# Designing a minibinder for a Streptomyces SMI1/KNR4 family protein

The target was an SMI1/KNR4 family protein from Streptomyces, or possibly one domain of it.

Target sequence: MSNDLRELTALCPPPAAPVRPRRAGAAVERTVPDSHRALVDAYGVGCFDEFLWIYGVGAENPHLDIAAATEVTRTILRGKPIPRIRAALAAHGLDTDDLVQWGGTDNGDVLLWVPVGAPDAWPTLIVEAGQLDFALVAESSTRVILGLLTGSLRVRCFPEDFPSERPEFAINPYA

Starting binder sequence: MKDKRFKYLIRFMEQRAEEGIPFSRSELVDIVQRVFKRHPDEDYSELEEEFLKLVEELAEKRK

Here is the predicted structure of the unmutated complex.
């Protein structure tokens, strides 16, 4: 277990019975960072603080499946006038069709890997619903979650009362 | 409505209405549908209809 994941599990304990995605083929698994696979192994797919969802490769729910959610998001972004995002990606020789979605919020924001360098070093692009703003964070998905839940990472479009004082993870937050 | 579920989405939609921030109707529908579809094994059809009504209100304010 990485130091980042250990710190996260101490802050926000994983569920006793995580909902883990079914295994996809090995090639699909190699397209996500090892750190994210470890995160999903510990927590399963689900939601931090009734707001921040983490996705997995091969999740039964296609709206929590990285591949399916990525394709929906790429389709949305292709049709949008987002020159600042395109310029930020072009600095790395990339376009929106290279982004890979690993999370989302209950406001419709998306959290996307920008696949530059080694997978465990991929930064996260956080795009506000409606694409009016974005943040590019040079951190793994685990570190982004930790920063959001401790308040050390602030995203302007996120709610003022997120995170709670005692963050919780739930597979089905409204069950 | 006094349902506390989806409190962040309710507040997001209300803030958009107050600020007059332009969203196309299809963008708002997409947001609502993606958020509701992610939540497993629950029938939110009544609540989803209320959110889609709010989308129509926002779309009318856009001109």
């Amino acid at each position: 277990m990485s130091n980042d994941l250990r710190e996260l599990t101490a802050l926000c304990p994983p569920p006793a019975a995580p909902v883990r995605p079914r295994r996809a083929g090995a090639a699909v698994e190699r397209t996500v960072p090892d750190s994210h696979r470890a995160l999903v192994d510990a927590y399963g797919v689900g939601c931090f603080d009734e707001f921040l969802w983490i996705y997995g490769v091969g999740a039964e729910n296609p709206h929590l499946d990285i591949a399916a959610a990525t394709e929906v998001t790429r389709t949305i972004l292709r049709g949008k006038p987002i020159p600042r995002i395109r310029a930020a990606l072009a600095a790395h020789g990339l376009d929106t069709d290279d982004l890979v979605q690993w999370g989302g919020t209950d406001n419709g924001d998306v959290l996307l890997w920008v696949p530059v360098g080694a997978p465990d070093a991929w930064p996260t692009l956080i795009v506000e619903a409606g694409q009016l703003d974005f943040a590019l964070v040079a951190e793994s998905s685990t570190r982004v979650i930790l920063g959001l839940l401790t308040g050390s990472l602030r995203v302007r479009c996120f709610p003022e009362d997120f995170p709670s004082e005692r963050p919780e993870f739930a597979i089905n937050p409204y069950a | 409505m006094k349902d506390k579920r989806f409190k962040y989405l309710i507040r997001f939609m209300e803030q958009r209405a107050e600020e007059g921030i332009p969203f196309s109707r299809s963008e708002l529908v997409d947001i609502v549908q993606r958020v509701f579809k992610r939540h497993p094994d629950e029938d939110y059809s009544e609540l989803e209809e209320e959110f889609l009504k709010l989308v129509e209100e926002l779309a009318e304010k856009r001109k």

All structures and binding outcomes here were predicted computationally, and none was measured.

## Tyr8 to His, Ala17 to Leu, Lys37 to Ala, His39 to Arg

Versus the parent, at this point the starting design, this mutant was predicted to be the weaker binder. His8, in the binder's first helix, still touched the target's Phe51 and Pro159 but, being smaller than tyrosine, no longer reached Phe162. Arg39 turned a hydrogen bond with the target's Asp106 into a salt bridge, while the binder's Phe6 let go of the target's Tyr174. Leu17 made no lasting contact, and Ala37 stayed against the target's His63. The changes were dropped.

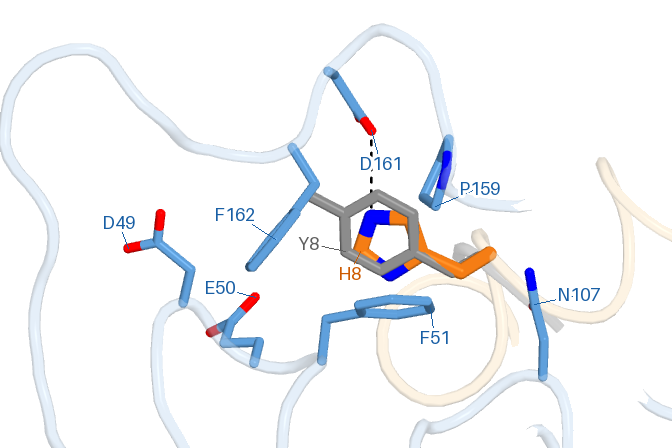
Tyr8 to His near the target's Phe51, Pro159 and Phe162, with the old side chain gray, the new one orange and target residues blue. Only one of the repeated predictions is pictured each time, with dashes for its possible hydrogen bonds; the text goes by what most predictions agree on, which may be fewer bonds.

## Arg11 to Leu, Glu27 to Gly, Ile31 to Ala, Arg38 to Tyr

These changes severely undermined the predicted interaction and were discarded. No reliable pose emerged, so only the old contacts offered clues. Arg11 and Glu27 had paired with the target's Asp161 and Lys80, and Ile31 had rested on its Ala129. Arg38, in the second helix, had lain against the target's Trp53, Tyr55 and Leu64 while forming a salt bridge with Asp106, a job that a rigid, neutral tyrosine probably could not do.

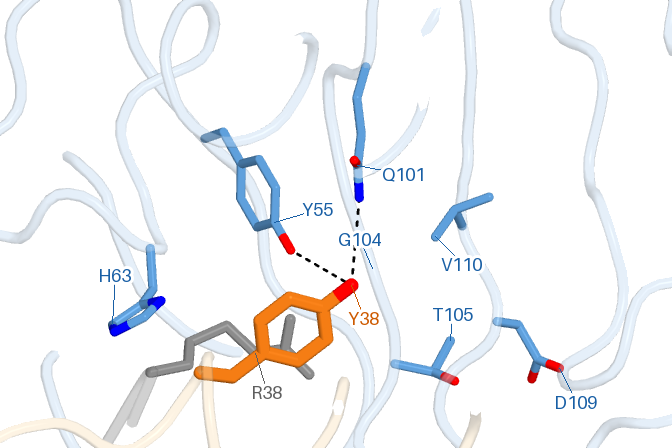
Arg38 to Tyr beside the target's Tyr55, His63 and Thr105.

## Tyr8 to His, Phe23 to Ile, Gln33 to Asp, His39 to Arg

The computed verdict on this set was strongly favorable, and it became the parent. His8 now hydrogen-bonded to the target's Asp161, and Arg39 again paired with Asp106. Ile23 gave up phenylalanine's contacts with the target's Ala129 and Gly130, while the binder's Phe12 settled against Glu128 and Ala129. Asp33 only grazed the target's His63. His8 and Arg39 had also appeared in the first mutant, so any benefit from them apparently depended on the accompanying changes.

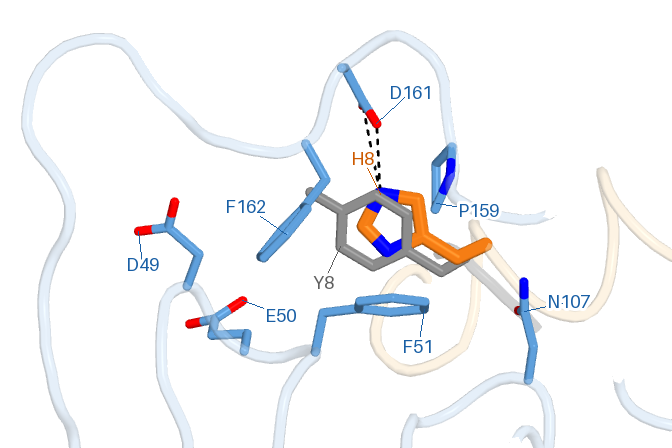
Tyr8 to His among the target's Phe51, Pro159 and Asp161.

## Phe6 to His, Arg16 to Ser, Asp33 to Gln, Arg38 to Tyr

Compared with the new parent, this mutant was expected to bind far more weakly and was set aside. Its pose could not be modelled with confidence. Phe6 and Asp33 had only brushed the target, and Arg16 had leaned on its Leu132. Arg38 had contributed much more, including hydrogen bonds to the target's Tyr55 and Thr105 backbone. Tyrosine at 38 was therefore again the leading suspect.

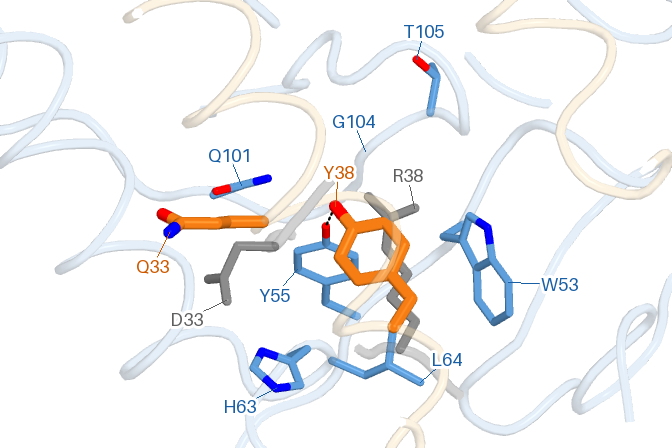
Arg38 to Tyr and Asp33 to Gln near the target's Trp53, Tyr55, His63 and Leu64.

## Ile21 to Ser, Lys37 to Ala, Phe51 to Leu

These changes reinforced the modelled interaction, and all were carried forward as the next parent. Ala37 kept lysine's contact with the target's His63 and its backbone hydrogen bond to Asn61, suggesting that the long side chain was dispensable. Ser21 largely withdrew from the target's Leu132, and the binder's position 51, in the third helix, stayed off the interface. The gain may have been indirect: Arg16 picked up a hydrogen bond to the target's Ala129 backbone, and Glu27 paired with its Lys80.

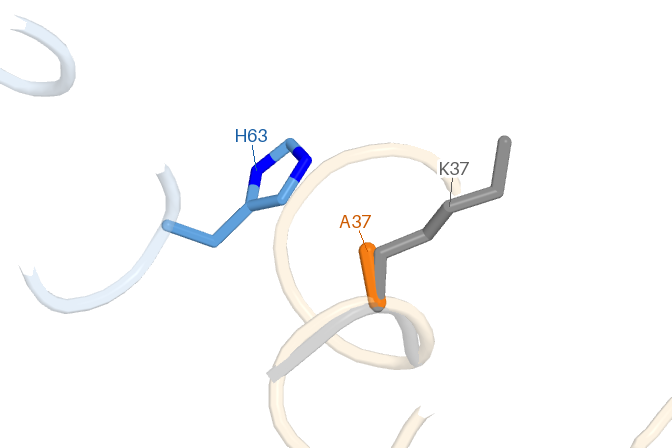
Lys37 to Ala next to the target's His63.

## Arg11 to Lys, Val35 to Ala, Glu46 to Asp

The prediction for these conservative changes was strongly unfavorable, and the parent stood. Lys11 gained contact with the target's Asp161, Ala35 still touched its Asp106, and position 46 remained clear of it. However, the binder's Glu27 lost the target's Lys80, and Arg34 left its Val72 and Ile76. Trimming valine may have altered how the second helix sat.

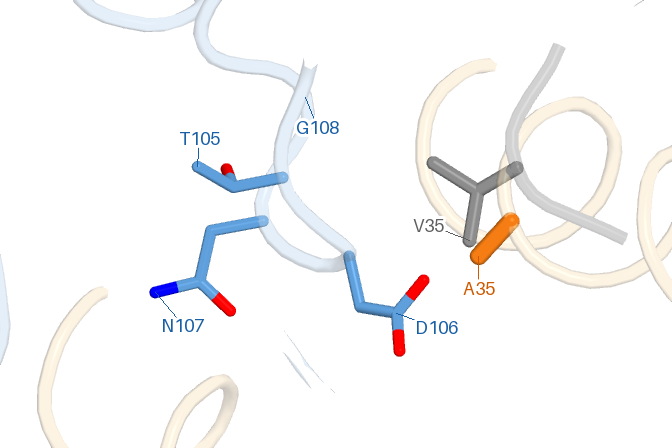
Val35 to Ala beside the target's Asp106 and Asn107.

## Arg11 to Lys, Glu14 to Gln, Lys63 to Gln

Versus the parent, this mutant was predicted to be an about equally good binder, and it was not adopted. None of these binder positions had held the target steadily, and afterward only Lys11 skimmed its Asp161. Lysine at 11 thus seemed tolerated, which shifted suspicion for the previous result toward Ala35 or Asp46.

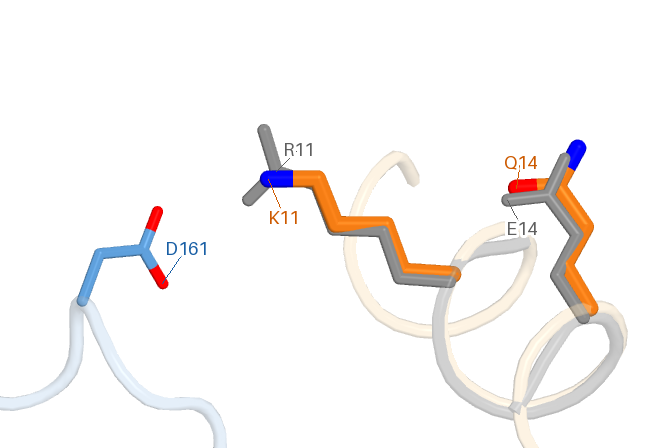
Arg11 to Lys and Glu14 to Gln, with the target's Asp161.

## Glu19 to Ala, Arg38 to Gln, Pro40 to Tyr

With these changes the computed interaction was greatly weakened, so they were rejected. Ala19 could not keep glutamate's salt bridge to the target's Arg156. Gln38 preserved the packing and some hydrogen bonds but, lacking a charge, lost the salt bridge to the target's Asp106. Tyr40 touched the target's Asn61, Leu64 and Asn172 in place of Tyr174. Those new contacts apparently did not make up for the lost charge pairs.

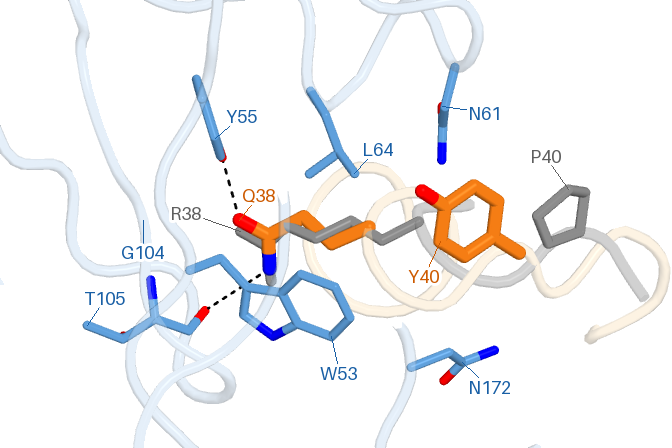
Arg38 to Gln and Pro40 to Tyr among the target's Trp53, Tyr55, Asn61 and Asn172.

## Phe6 to Leu, Glu19 to Asp, Pro40 to Ala

This combination was predicted to be very unfavorable for binding and went no further. Asp19 maintained the salt bridge with the target's Arg156. Leu6, though, lost contact with the target's Asp106, and Ala40 with its Tyr174. Proline both stiffens a loop and fits well against aromatic rings, so its removal plausibly mattered, although Leu6 could also have been responsible.

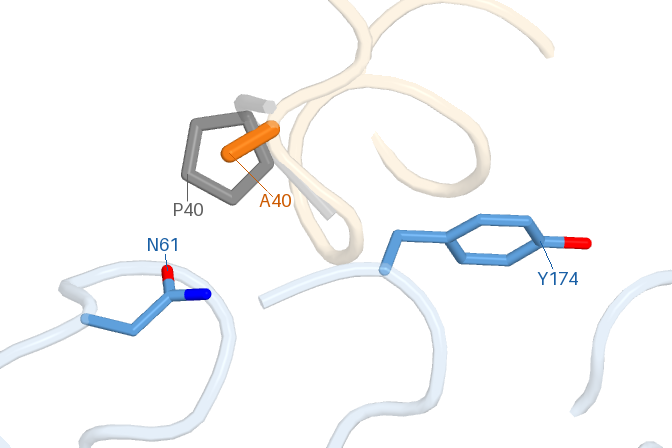
Pro40 to Ala near the target's Asn61 and Tyr174.

## Arg11 to Lys, Arg16 to Gln, Val35 to Ala

Relative to the parent, this mutant was modelled as the weaker binder and was not kept. Arg16 had paired with the target's Glu128, hydrogen-bonded to its Ala129 backbone and covered Leu132. The shorter, neutral Gln16 did none of this, and the binder's Phe12 also left Glu128 and Ala129. Lys11 stayed free, and Ala35 still met the target's Asp106. Either Gln16 or Ala35 could have caused the decline.

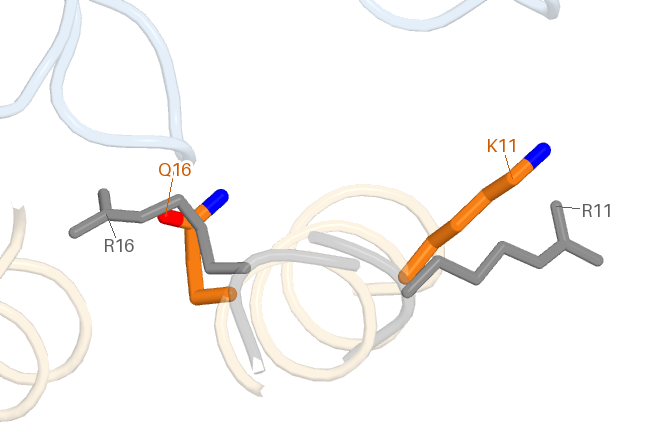
Arg16 to Gln and Arg11 to Lys, with the old binder laid onto the new pose and no target residue close enough to draw.

## Phe6 to Leu, Arg11 to Glu, Arg34 to Lys

These changes sharply undermined predicted binding, leaving the parent in place. Lys34 retained a hydrogen bond to the target's Gly108 backbone but lost Val72 and Ile76, suggesting that arginine's reach and flat end mattered beyond its charge. Leu6 again missed the target's Asp106. Glu11 only brushed the target's Pro159, and its negative charge may have been unwelcome near Asp161.

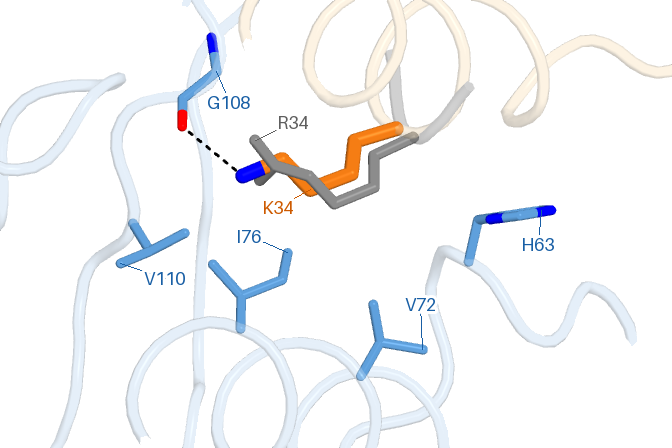
Arg34 to Lys near the target's Val72, Ile76 and Gly108.

## Phe6 to Leu, Arg11 to Lys, Phe12 to Met, Ala37 to Pro

The computed effect of this set was unfavorable, and it was dropped. Met12 touched the target's Asn107 instead of Glu128 and Ala129, and Leu6 once more lost Asp106. Pro37 kept alanine's contacts but may have disturbed the backbone nearby, since the binder's Asp41 released the target's Tyr174. A new salt bridge from Lys11 to the target's Glu160 was apparently insufficient compensation.

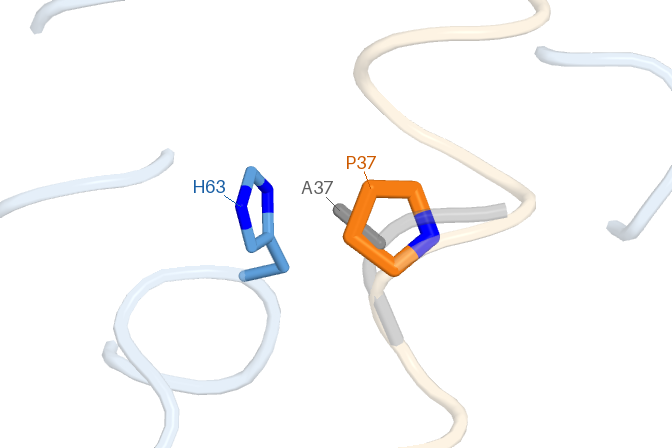
Ala37 to Pro beside the target's His63.

## Arg5 to Thr, His8 to Leu, Leu9 to Val, Ser21 to Asp

Against the parent, this mutant was expected to be much the weaker binder and was discarded. It had no dependable pose, so explanations remained tentative. Leu8 could not supply histidine's hydrogen bond to the target's Asp161. Valine, which suits helices less well than leucine, may have upset the backbone hydrogen bond from position 9 to the target's Asn107. Arg5 and Ser21 had made only glancing contacts.

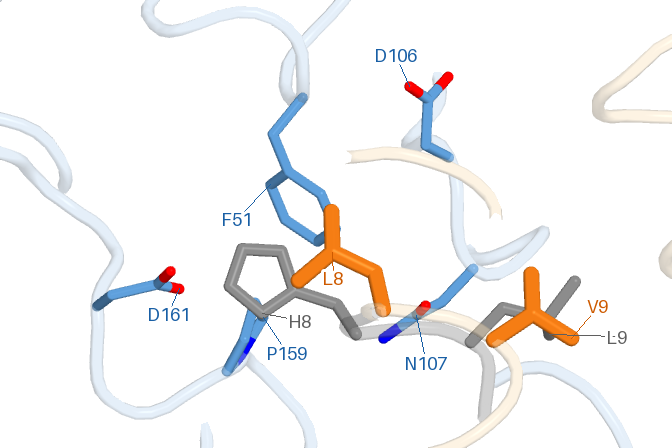
His8 to Leu and Leu9 to Val near the target's Phe51, Asn107 and Asp161.

## Arg11 to Ile, Pro40 to Met, Asp41 to Glu

The modelled interaction suffered greatly from these changes, and none was retained. Ile11 gained packing against the target's Pro159 and Asp161. However, Met40 touched the target's Asn61 instead of Tyr174, and Glu41 lost both the hydrogen bond and the packing that aspartate had made with that tyrosine. The binder's loop seemed to need an exact fit, which even a slightly longer acid did not provide here.

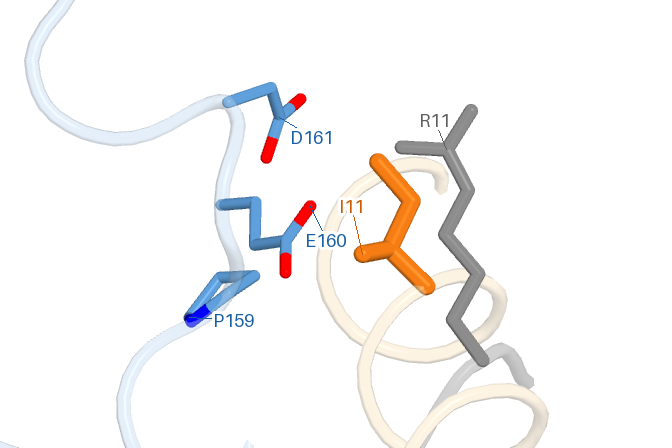
Arg11 to Ile beside the target's Pro159, Glu160 and Asp161.

## His8 to Met, Arg16 to Met, Glu19 to Leu, Arg38 to Lys

The computed call on these changes was strongly unfavorable, and the parent remained. The nonpolar Met8, Met16 and Leu19 gave up polar links to the target's Asp161, Glu128 and Arg156, respectively. Lys38 kept its packing and the hydrogen bond to the target's Tyr55 but lost Asp106 and the Thr105 backbone. Arginine's branched tip can serve several partners at once, which lysine's single amino group probably could not match.

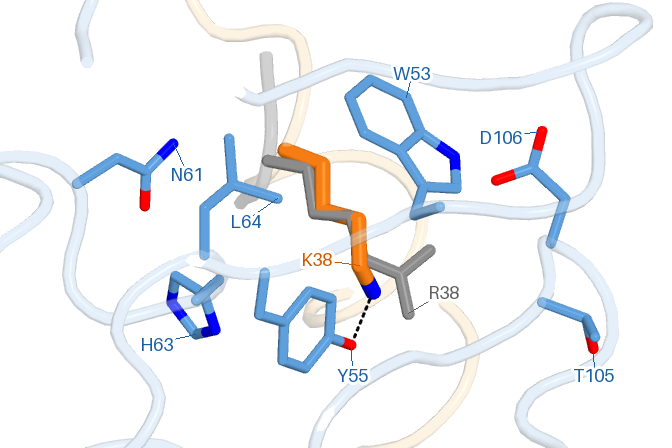
Arg38 to Lys among the target's Trp53, Tyr55, Thr105 and Asp106.

## Arg16 to Glu, Glu19 to Val, Arg34 to Gly, Asp41 to Glu

Versus the parent, this mutant was predicted to bind far more weakly and was rejected. Glu16 put a negative charge beside the target's Glu128, probably replacing attraction with repulsion. Val19 lost the target's Arg156, Gly34 lost its Val72, Ile76 and Gly108, and Glu41 again left Tyr174. The binder shifted on the target, as might follow from removing such widely spaced supports.

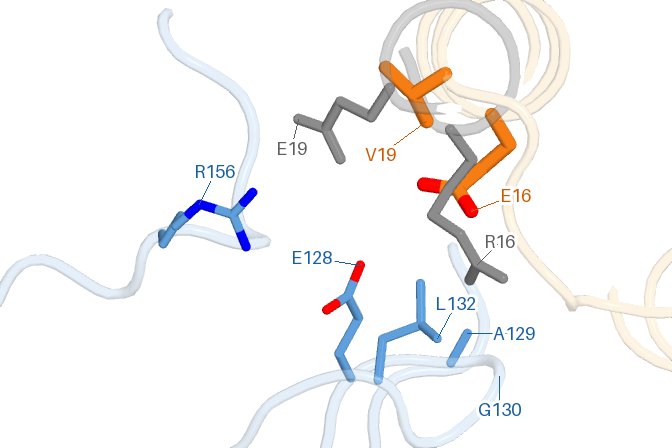
Arg16 to Glu and Glu19 to Val near the target's Glu128, Leu132 and Arg156.

## Phe6 to Tyr, Leu9 to Phe, Glu27 to Arg, Ile31 to Asp

These changes badly undermined the predicted interaction and were not kept. No trustworthy pose was found. Arg27 would have faced a like charge in the target's Lys80, and Asp31 put a charge where isoleucine had covered its Ala129. The bulkier Tyr6 and Phe9 may also have crowded the target's Asp106 and Asn107.

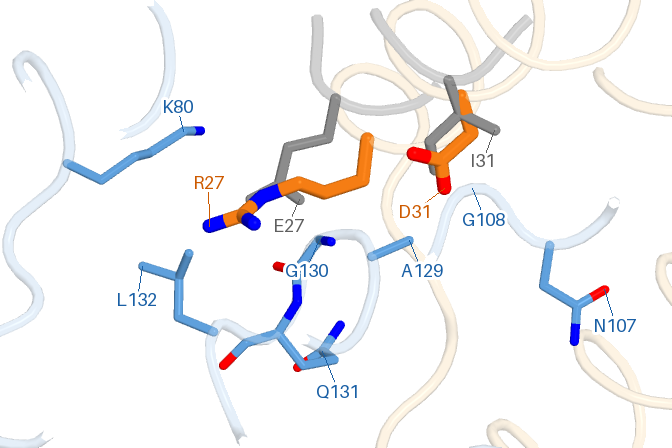
Glu27 to Arg and Ile31 to Asp near the target's Lys80 and Ala129.

## The resulting design

The best design combined Tyr8 to His, Phe23 to Ile, Gln33 to Asp and His39 to Arg with Ile21 to Ser, Lys37 to Ala and Phe51 to Leu. It had a confidently modelled interface and was predicted to bind far better than the starting design.

Final binder sequence: MKDKRFKHLIRFMEQRAEEGSPISRSELVDIVDRVFARRPDEDYSELEEELLKLVEELAEKRK

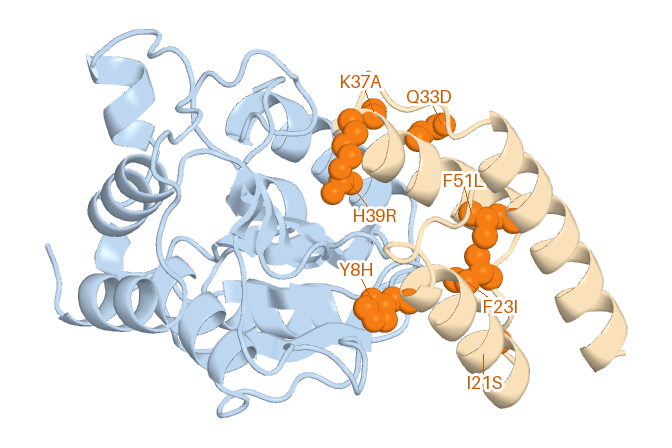
The whole final complex, with the target pale blue, the binder pale orange and side chains that differ from the start as orange spheres.

## What the target wants from a binder

Because changes always came in groups, preferences at single positions were inferences. The predictions most clearly favored arginine at binder position 38, lying against the target's Trp53 and Leu64 and bonding to Tyr55, Thr105 and Asp106. Every mutant with tyrosine, glutamine or lysine there fared far worse. Around it, they favored Arg39 paired with the target's Asp106, Pro40 and Asp41 against its Tyr174, and Arg34 reaching its Val72 and Ile76.

Elsewhere they favored matched charges: the binder's Lys7, Arg16, Glu19 and Glu27 opposite the target's Asp161, Glu128, Arg156 and Lys80, respectively. They also favored a hydrogen-bonding ring, histidine, at position 8, and close-fitting hydrophobic side chains at Phe6, Leu9, Phe12, Ile31 and Val35. Alanine sufficed at 37, and lysine at 11 and glutamine at 14 and 63 were tolerated.

The predictions argued against reversing or removing the paired charges, shrinking the packing residues and reshaping the loop at 40 and 41. Even swaps that preserved charge could cost contacts, so side-chain length and shape appeared to matter as well.